Tuning a minibinder against a bacterial nucleotide kinase

A loop phenylalanine stands out on the target, a bacterial nucleotide kinase, offering both a ring to pack against and a backbone to hydrogen-bond with. The site also holds two tryptophans and a cluster of arginines.

Target sequence: MKKIYLIGGTMGVGKTTTCQLLKKELHNSIFLDGDWCWDANPFQVTEETKTMVLDNICYLLNNYIHCSAYENIIFCWVMHEQSIIDSILNRIDTENCIVKVISLVCDEDVLKKRIERDINEGIRTDRVIERCVERISLYQGLKTIKIDTSNKSAGTIVKEISVM

Starting binder, 83 residues: SRLERELRMLYAQVMKRLSQFAGQEEAYREAEAAYESGDPEAMIEAFSQALGAIEASGGMSEMEFTLIDYLADFVDVAKEMAQ

Predicted complex (target, then binder):
Amino acid sequence: MKKIYLIGGTMGVGKTTTCQLLKKELHNSIFLDGDWCWDANPFQVTEETKTMVLDNICYLLNNYIHCSAYENIIFCWVMHEQSIIDSILNRIDTENCIVKVISLVCDEDVLKKRIERDINEGIRTDRVIERCVERISLYQGLKTIKIDTSNKSAGTIVKEISVM
Amino acid sequence: SRLERELRMLYAQVMKRLSQFAGQEEAYREAEAAYESGDPEAMIEAFSQALGAIEASGGMSEMEFTLIDYLADFVDVAKEMAQ
């Protein structure tokens, strides 16, 4: 039975790192980042382009689901709203699949340290941290399995996801 | 000052990213004019309007959220300068 991993989370929570490692851990796996379907110049946000991006994401995911070479399908995107998650779930062929819908969350202090490292200065990062914390709290209301990434290695997080 | 240095750094990040978005040319011009004016109140207004426009687009991508964060940080610094 195939497994589909839909993995959401705010910027800085480690979505991409987690998914790349999960891909290496799971056999016959394939990974799609939703932002790969919107790598454009200029960046254009209209009802048409939003529809196009979702159409292409679901098209690729369905091709992966129907391809006999792959048993584990991994998708990541911000997915901060239930309507985005539902739009994908309603359009992919999950009938004979185990579907895991996950939000990666972490404590404010952990997120602050991660953002400060990326900025390399540590000056005036509290404003970005406050907004990221607010976004993390919005994920708690989603119909997703919450995985706390605080004080855990990417390997530990991947292990938790893989045994679910 | 430290606030002025911080504002200048945020301005560069905002304007780089805002220029990558189609349909935001007026927001770009208004933000540039407000910043060049040196008036914190004008900056708060122009950058808050740009922030609202990006938020209203219904963000689904990290590119959108990154711009939102820089815009919000700019507004917060400009508000602190206006005090």

Nothing here is measured in a lab: the structures are computed, and each outcome is judged from the predicted interface. Every trial mutates the best binder so far, called the parent sequence.

Trial 1. The binder's loop residue Met60 nestles against target Trp38, Lys50, Leu54, Trp77 and Ile84. What does M60L do? Result: Predicted binding is about the same, and Met60 stays. Leucine loses Leu54 and a backbone hydrogen bond to Trp77 but keeps the other contacts, apparently enough for this largely hydrophobic pocket.

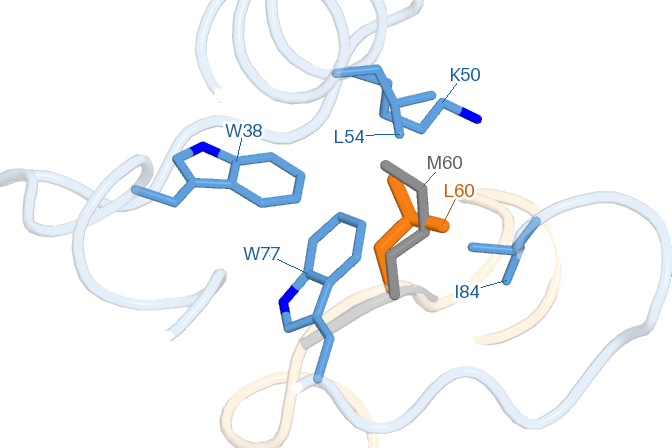
M60L is shown with the old side chain gray, the new one orange, and target Trp38, Lys50, Leu54, Trp77 and Ile84 blue. These views use one predicted model apiece and draw its polar contacts as dashes; the text follows the consensus of the predictions, so the two can differ.

Trial 2. Binder Ala22 touches target Pro42 and Gln44 and pairs backbones with Phe43, while binder Asp69 forms salt bridges with target Arg131 and Arg135. How do A22I and D69P fare together? Result: The pair is a predicted loss and is dropped. No reliable pose emerges. Proline may disturb helix 4, though either mutation could be responsible.

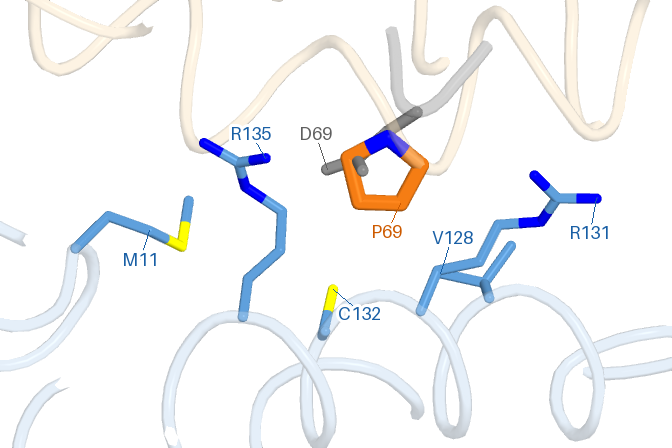
D69P is shown with target Val128, Arg131 and Arg135.

Trial 3. Binder Gly59, in a loop, only grazes target His80. Does G59P matter? Result: The variant is a better predicted binder and becomes the parent sequence. Proline merely brushes target His80 and Ile84, so contacts do not explain the gain. It may stiffen the loop in a useful shape.

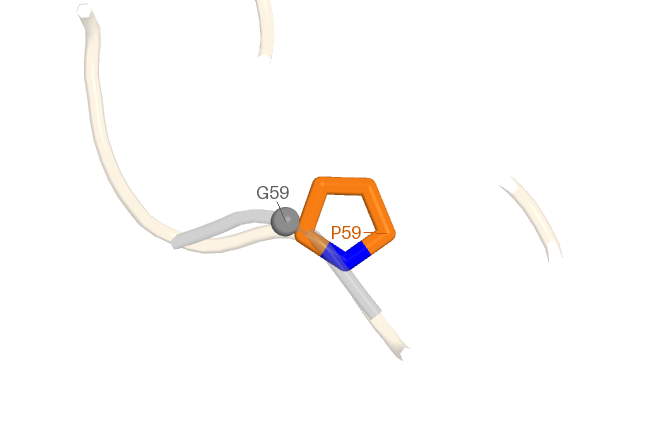
G59P is shown with no target residue near enough to draw.

Trial 4. In this parent sequence, Val77 on helix 4 has no consistent target contact. What follows from V77D? Result: It is expected to hurt badly, and valine stays. The binder can no longer be placed with confidence. Aspartate may destabilize the helix or its hydrophobic packing.

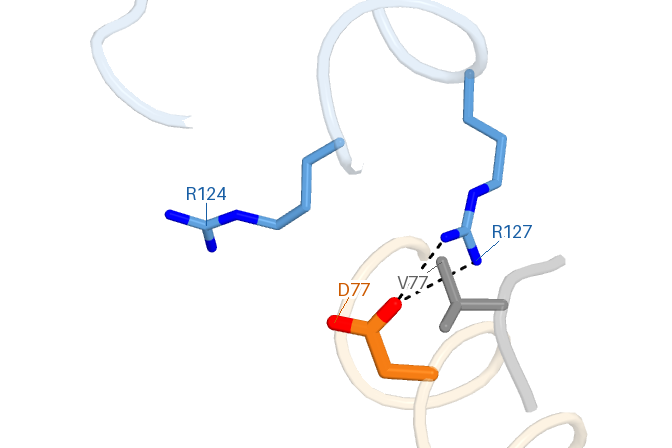
V77D appears with target Arg124 and Arg127.

Trial 5. Binder Phe65 rests on target Val78 and His80. How does the larger ring of F65W fare? Result: The calculation finds little difference, so Phe65 remains. Tryptophan touches the same residues, suggesting that extra bulk fits but adds little.

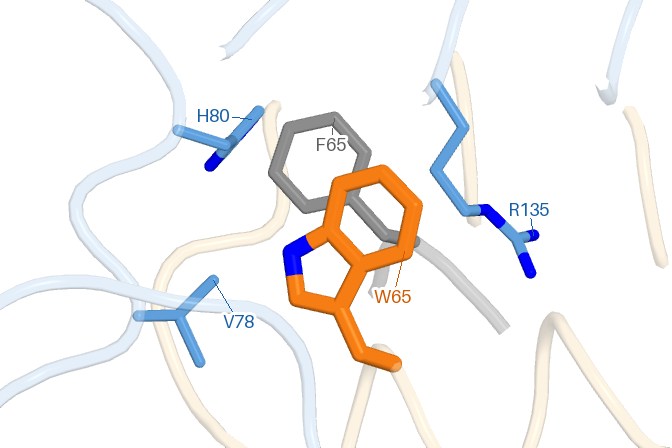
F65W appears with target Val78, His80 and Arg135.

Trial 6. On the binder's helix 1, Met9 has no settled contact, and Gln20 pairs backbones with target Phe43. What do M9Y and Q20L do? Result: Predicted binding is essentially unchanged, and neither is kept. Tyr9 reaches target Ile123, while Leu20 retains the backbone hydrogen bond, which needs no particular side chain.

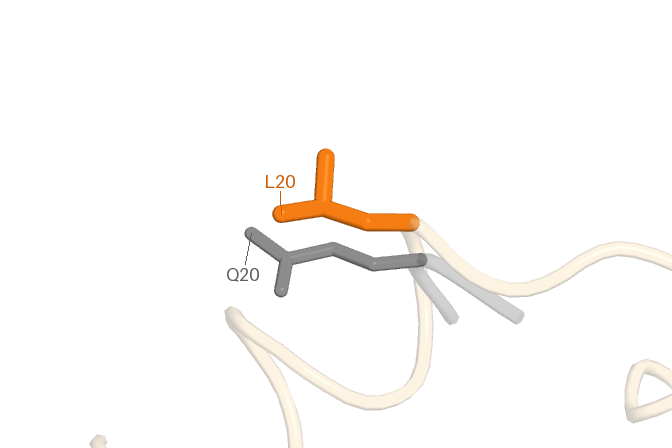
Q20L is shown with no target residue within drawing distance.

Trial 7. Binder Gly58 skims target Lys50, and binder Val77 still lacks a steady partner. What about G58I with V77E? Result: The calculation strongly disfavors the pair, which is discarded. The pose is too uncertain to read. A second acid at position 77 echoes trial 4, but replacing the flexible glycine could also strain the loop.

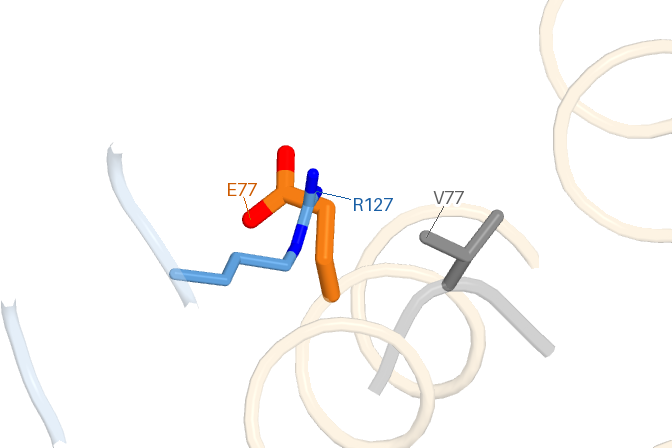
V77E is shown with target Arg127, the variant overlaid on the earlier design's pose.

Trial 8. Binder Thr66, on helix 4, lightly touches target Met11. What does T66D bring? Result: It brings a predicted gain and is carried forward. Asp66 packs against Met11 and forms a salt bridge with target Arg124, while binder Asp69 regains a bridge to target Arg131. Matching the arginines' positive charge probably explains the benefit.

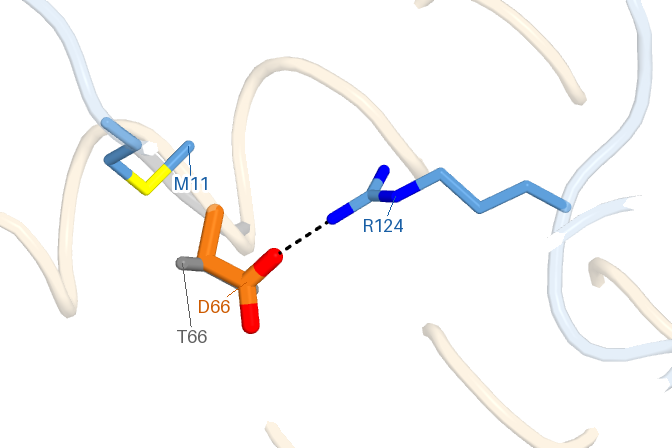
T66D is shown with target Met11 and Arg124.

Trial 9. Binder Phe65 now lies against target Val78, His80 and Arg135. How does F65I compare? Result: The variant is a poorer predicted binder and is set aside. Isoleucine trades Arg135 for target Met11, and binder Glu62 loses its backbone hydrogen bond to target Asp35. A short side chain branched near the backbone may suit this helical position less well than either ring.

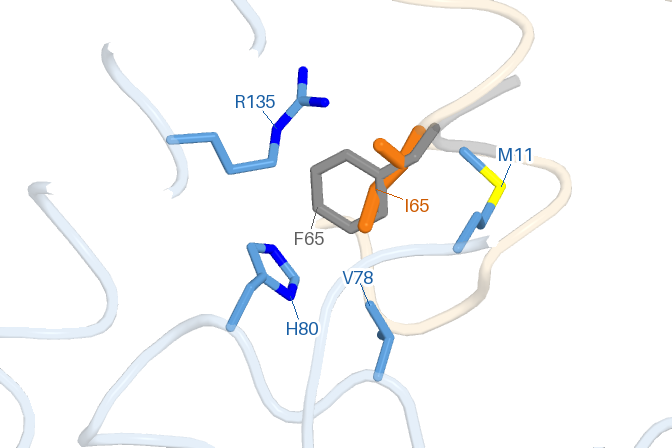
F65I appears with target Met11, Val78, His80 and Arg135.

Trial 10. Binder Asp69 touches target Val128 and bridges to Arg131 and Arg135. What does D69P do alone? Result: The predicted loss is large, and Asp69 stays. No dependable pose is found. Proline removes the charge and lacks the backbone hydrogen a helix needs, and both probably matter.

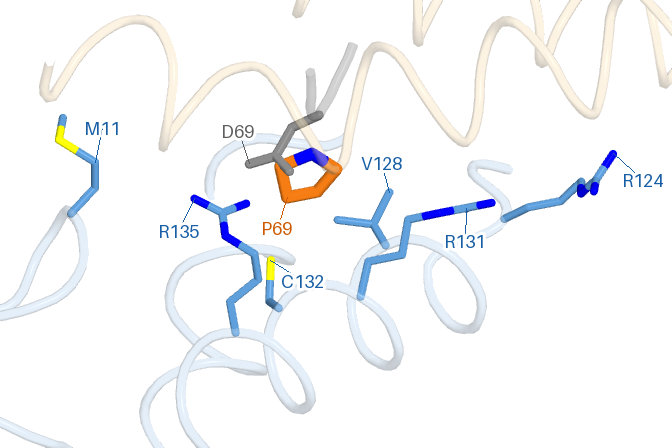
D69P is shown with target Arg124, Val128, Arg131 and Arg135.

Trial 11. Binder Ser57, on helix 3, makes a backbone hydrogen bond to target Lys50, and binder Met63 leans on target Phe43. What happens with S57L and M63F? Result: The pair is computed to be favorable, and both join the parent sequence. Leu57 keeps the bond and adds contact with target Val45, while Phe63 sets its ring against Phe43. Better hydrophobic packing is plausible, though the credit cannot be divided.

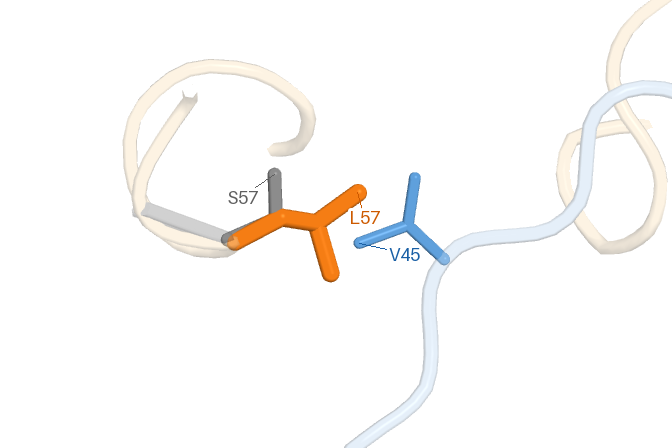
S57L is shown with target Val45.

Trial 12. Binder Glu80, late in helix 4, pairs its charge with target Arg127. What comes of E80W? Result: It is expected to hurt and is not kept. Tryptophan only brushes target Arg124, and binder Glu6 also loses its bridge to Arg127. Depriving that arginine of acidic partners is the likely cost.

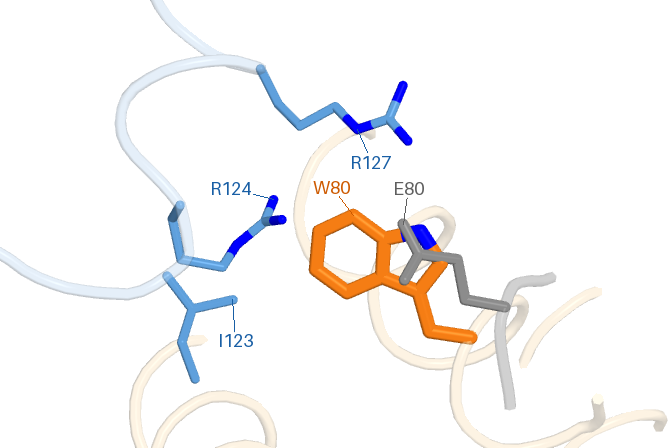
E80W appears with target Ile123, Arg124 and Arg127.

Trial 13. Binder Gln13 and Gly58 make glancing contact with target Ile123 and Lys50, respectively. How do Q13Y and G58W fare? Result: The calculation disfavors them, so the parent sequence stands. Tyr13 settles against Ile123, while Trp58 hardly engages target Lys50 and Glu81. These contacts do not explain the loss, though the loop may prefer glycine.

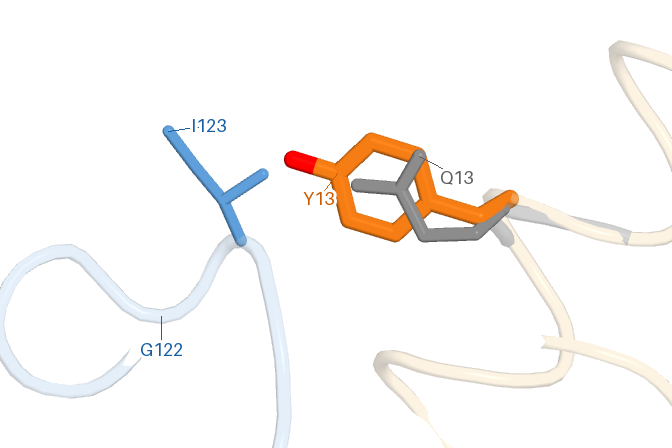
Q13Y is shown with target Gly122 and Ile123.

Trial 14. Binder Gln13 grazes target Ile123, and binder Met60 sits among target Trp38, Lys50, Trp77 and Ile84. What about Q13L with M60V? Result: This is a poorer predicted binder, and neither mutation is retained. Leu13 packs against Ile123 as binder Met9 loses it, and Val60 no longer reaches Lys50. Valine may underfill the pocket, or Leu13 may displace a useful neighbor.

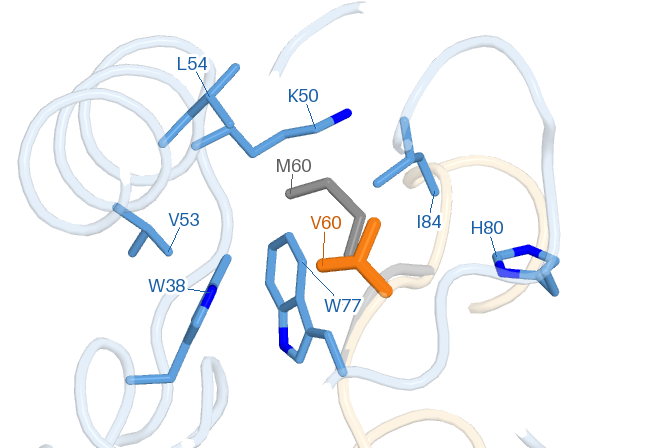
M60V appears with target Trp38, Lys50, Trp77 and Ile84.

Trial 15. Binder Leu10, on helix 1, contacts target Thr125. Does L10I change anything? Result: It is computed to be roughly neutral, and leucine stays. Isoleucine keeps the contact, so either shape seems to serve.

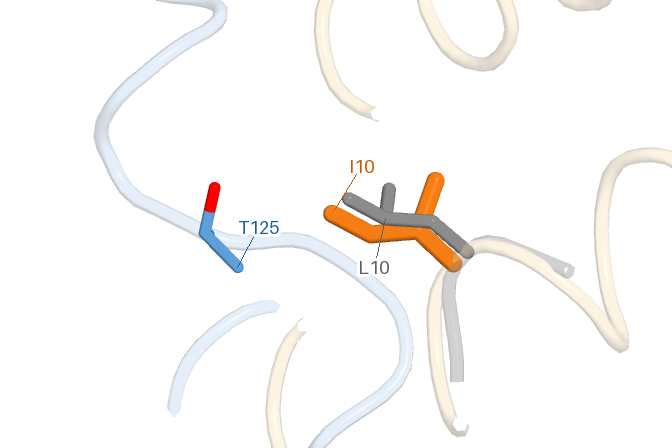
L10I is shown with target Thr125.

Trial 16. Binder Met9 lies against target Ile123 and Arg124, while binder Met60 occupies the target's tryptophan-lined pocket. What do M9A and M60Q do? Result: They give a large predicted loss and are dropped. Ala9 only skims target Glu121, and Gln60 keeps just target Trp77. Lost packing at both sites and a polar amide in a greasy pocket could each contribute.

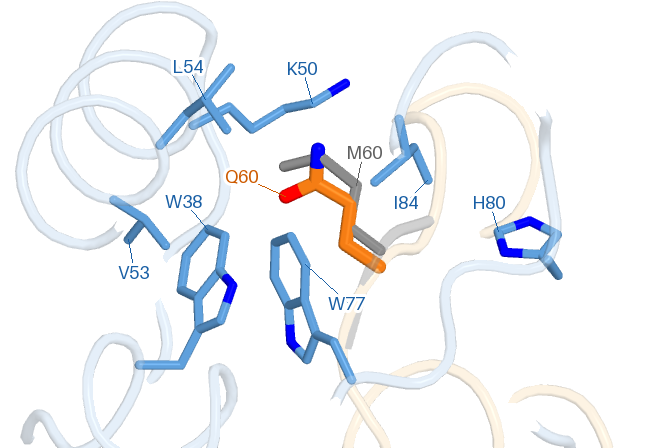
M60Q is shown with target Trp38, Lys50, Trp77 and Ile84.

Trial 17. Binder Phe65 covers target Val78 and His80. How does the flexible chain of F65M compare? Result: Predicted binding holds about level, and the parent sequence is unchanged. Methionine keeps both contacts and adds target Arg135, suggesting that reach and fit matter more here than aromaticity.

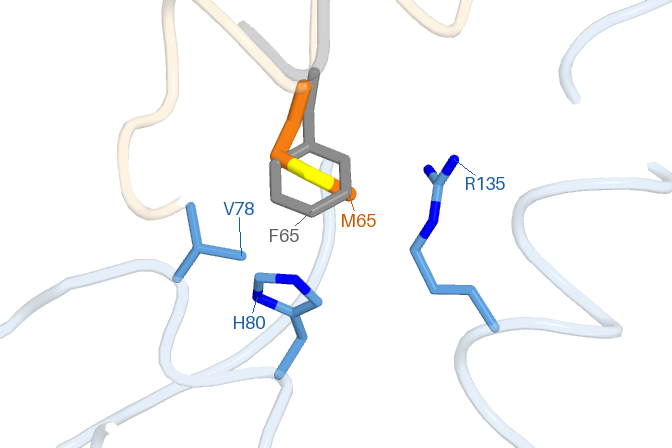
F65M appears with target Val78, His80 and Arg135.

Trial 18. Binder Leu57 contacts target Val45 and Lys50, and binder Asp69 engages target Val128, Arg131 and Arg135. What follows from L57I with D69E? Result: The pair is computed to be unfavorable and is left out. Both new residues keep those contacts, and Glu69 adds target Met11, but binder Met60 loses target Trp38 and binder Glu62 loses target Val78. The longer acid or the altered branching may shift the binder.

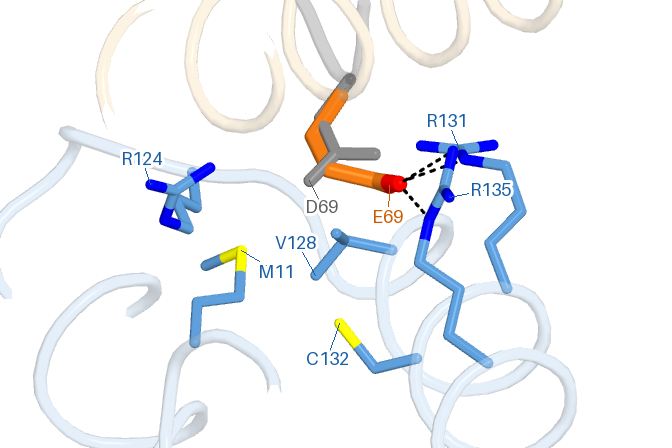
D69E is shown with target Met11, Val128, Arg131 and Arg135.

The best design overall comes from trial 11. It carries S57L, G59P, M63F and T66D, and is a far better predicted binder than the start, with a confidently modelled interface.

Final sequence: SRLERELRMLYAQVMKRLSQFAGQEEAYREAEAAYESGDPEAMIEAFSQALGAIEALGPMSEFEFDLIDYLADFVDVAKEMAQ

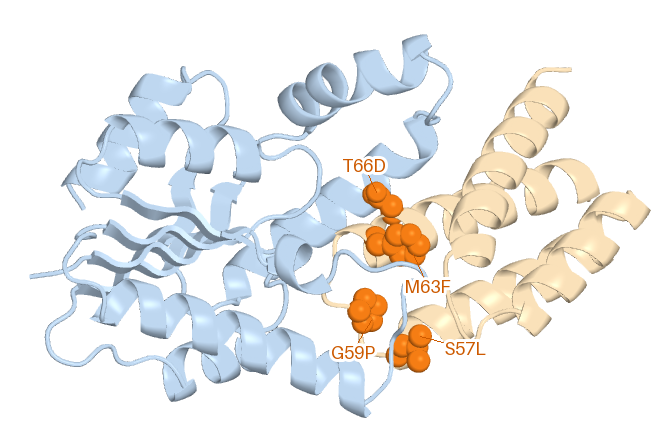
The final complex shows the target in pale blue and the binder in pale orange, with side chains that differ from the start as orange spheres.

The predictions favor a binder that faces the target's arginines with acids. Binder Asp66 meets target Arg124, binder Glu6 and Glu80 meet target Arg127, and binder Asp69, Asp73 and Asp76 meet target Arg131, with Asp69 also reaching target Arg135.

Elsewhere they favor hydrophobic side chains with enough reach. Binder position 60 takes methionine or leucine for the tryptophan-lined pocket, and position 65 takes phenylalanine, tryptophan or methionine. Binder Leu57 and Phe63 are favored as a pair against target Val45 and Phe43, while binder residues 20 and 22 hold the Phe43 backbone. Proline suits the binder's loop at 59.

In the binder, the calculations argue against proline at helical position 69, aspartate at 77, isoleucine at 65 and tryptophan in place of Glu80. Bulky residues at 13 or 58, short or polar ones at 60, alanine at 9, glutamate at 77 and L57I with D69E also look unfavorable, although that evidence comes only from paired mutations.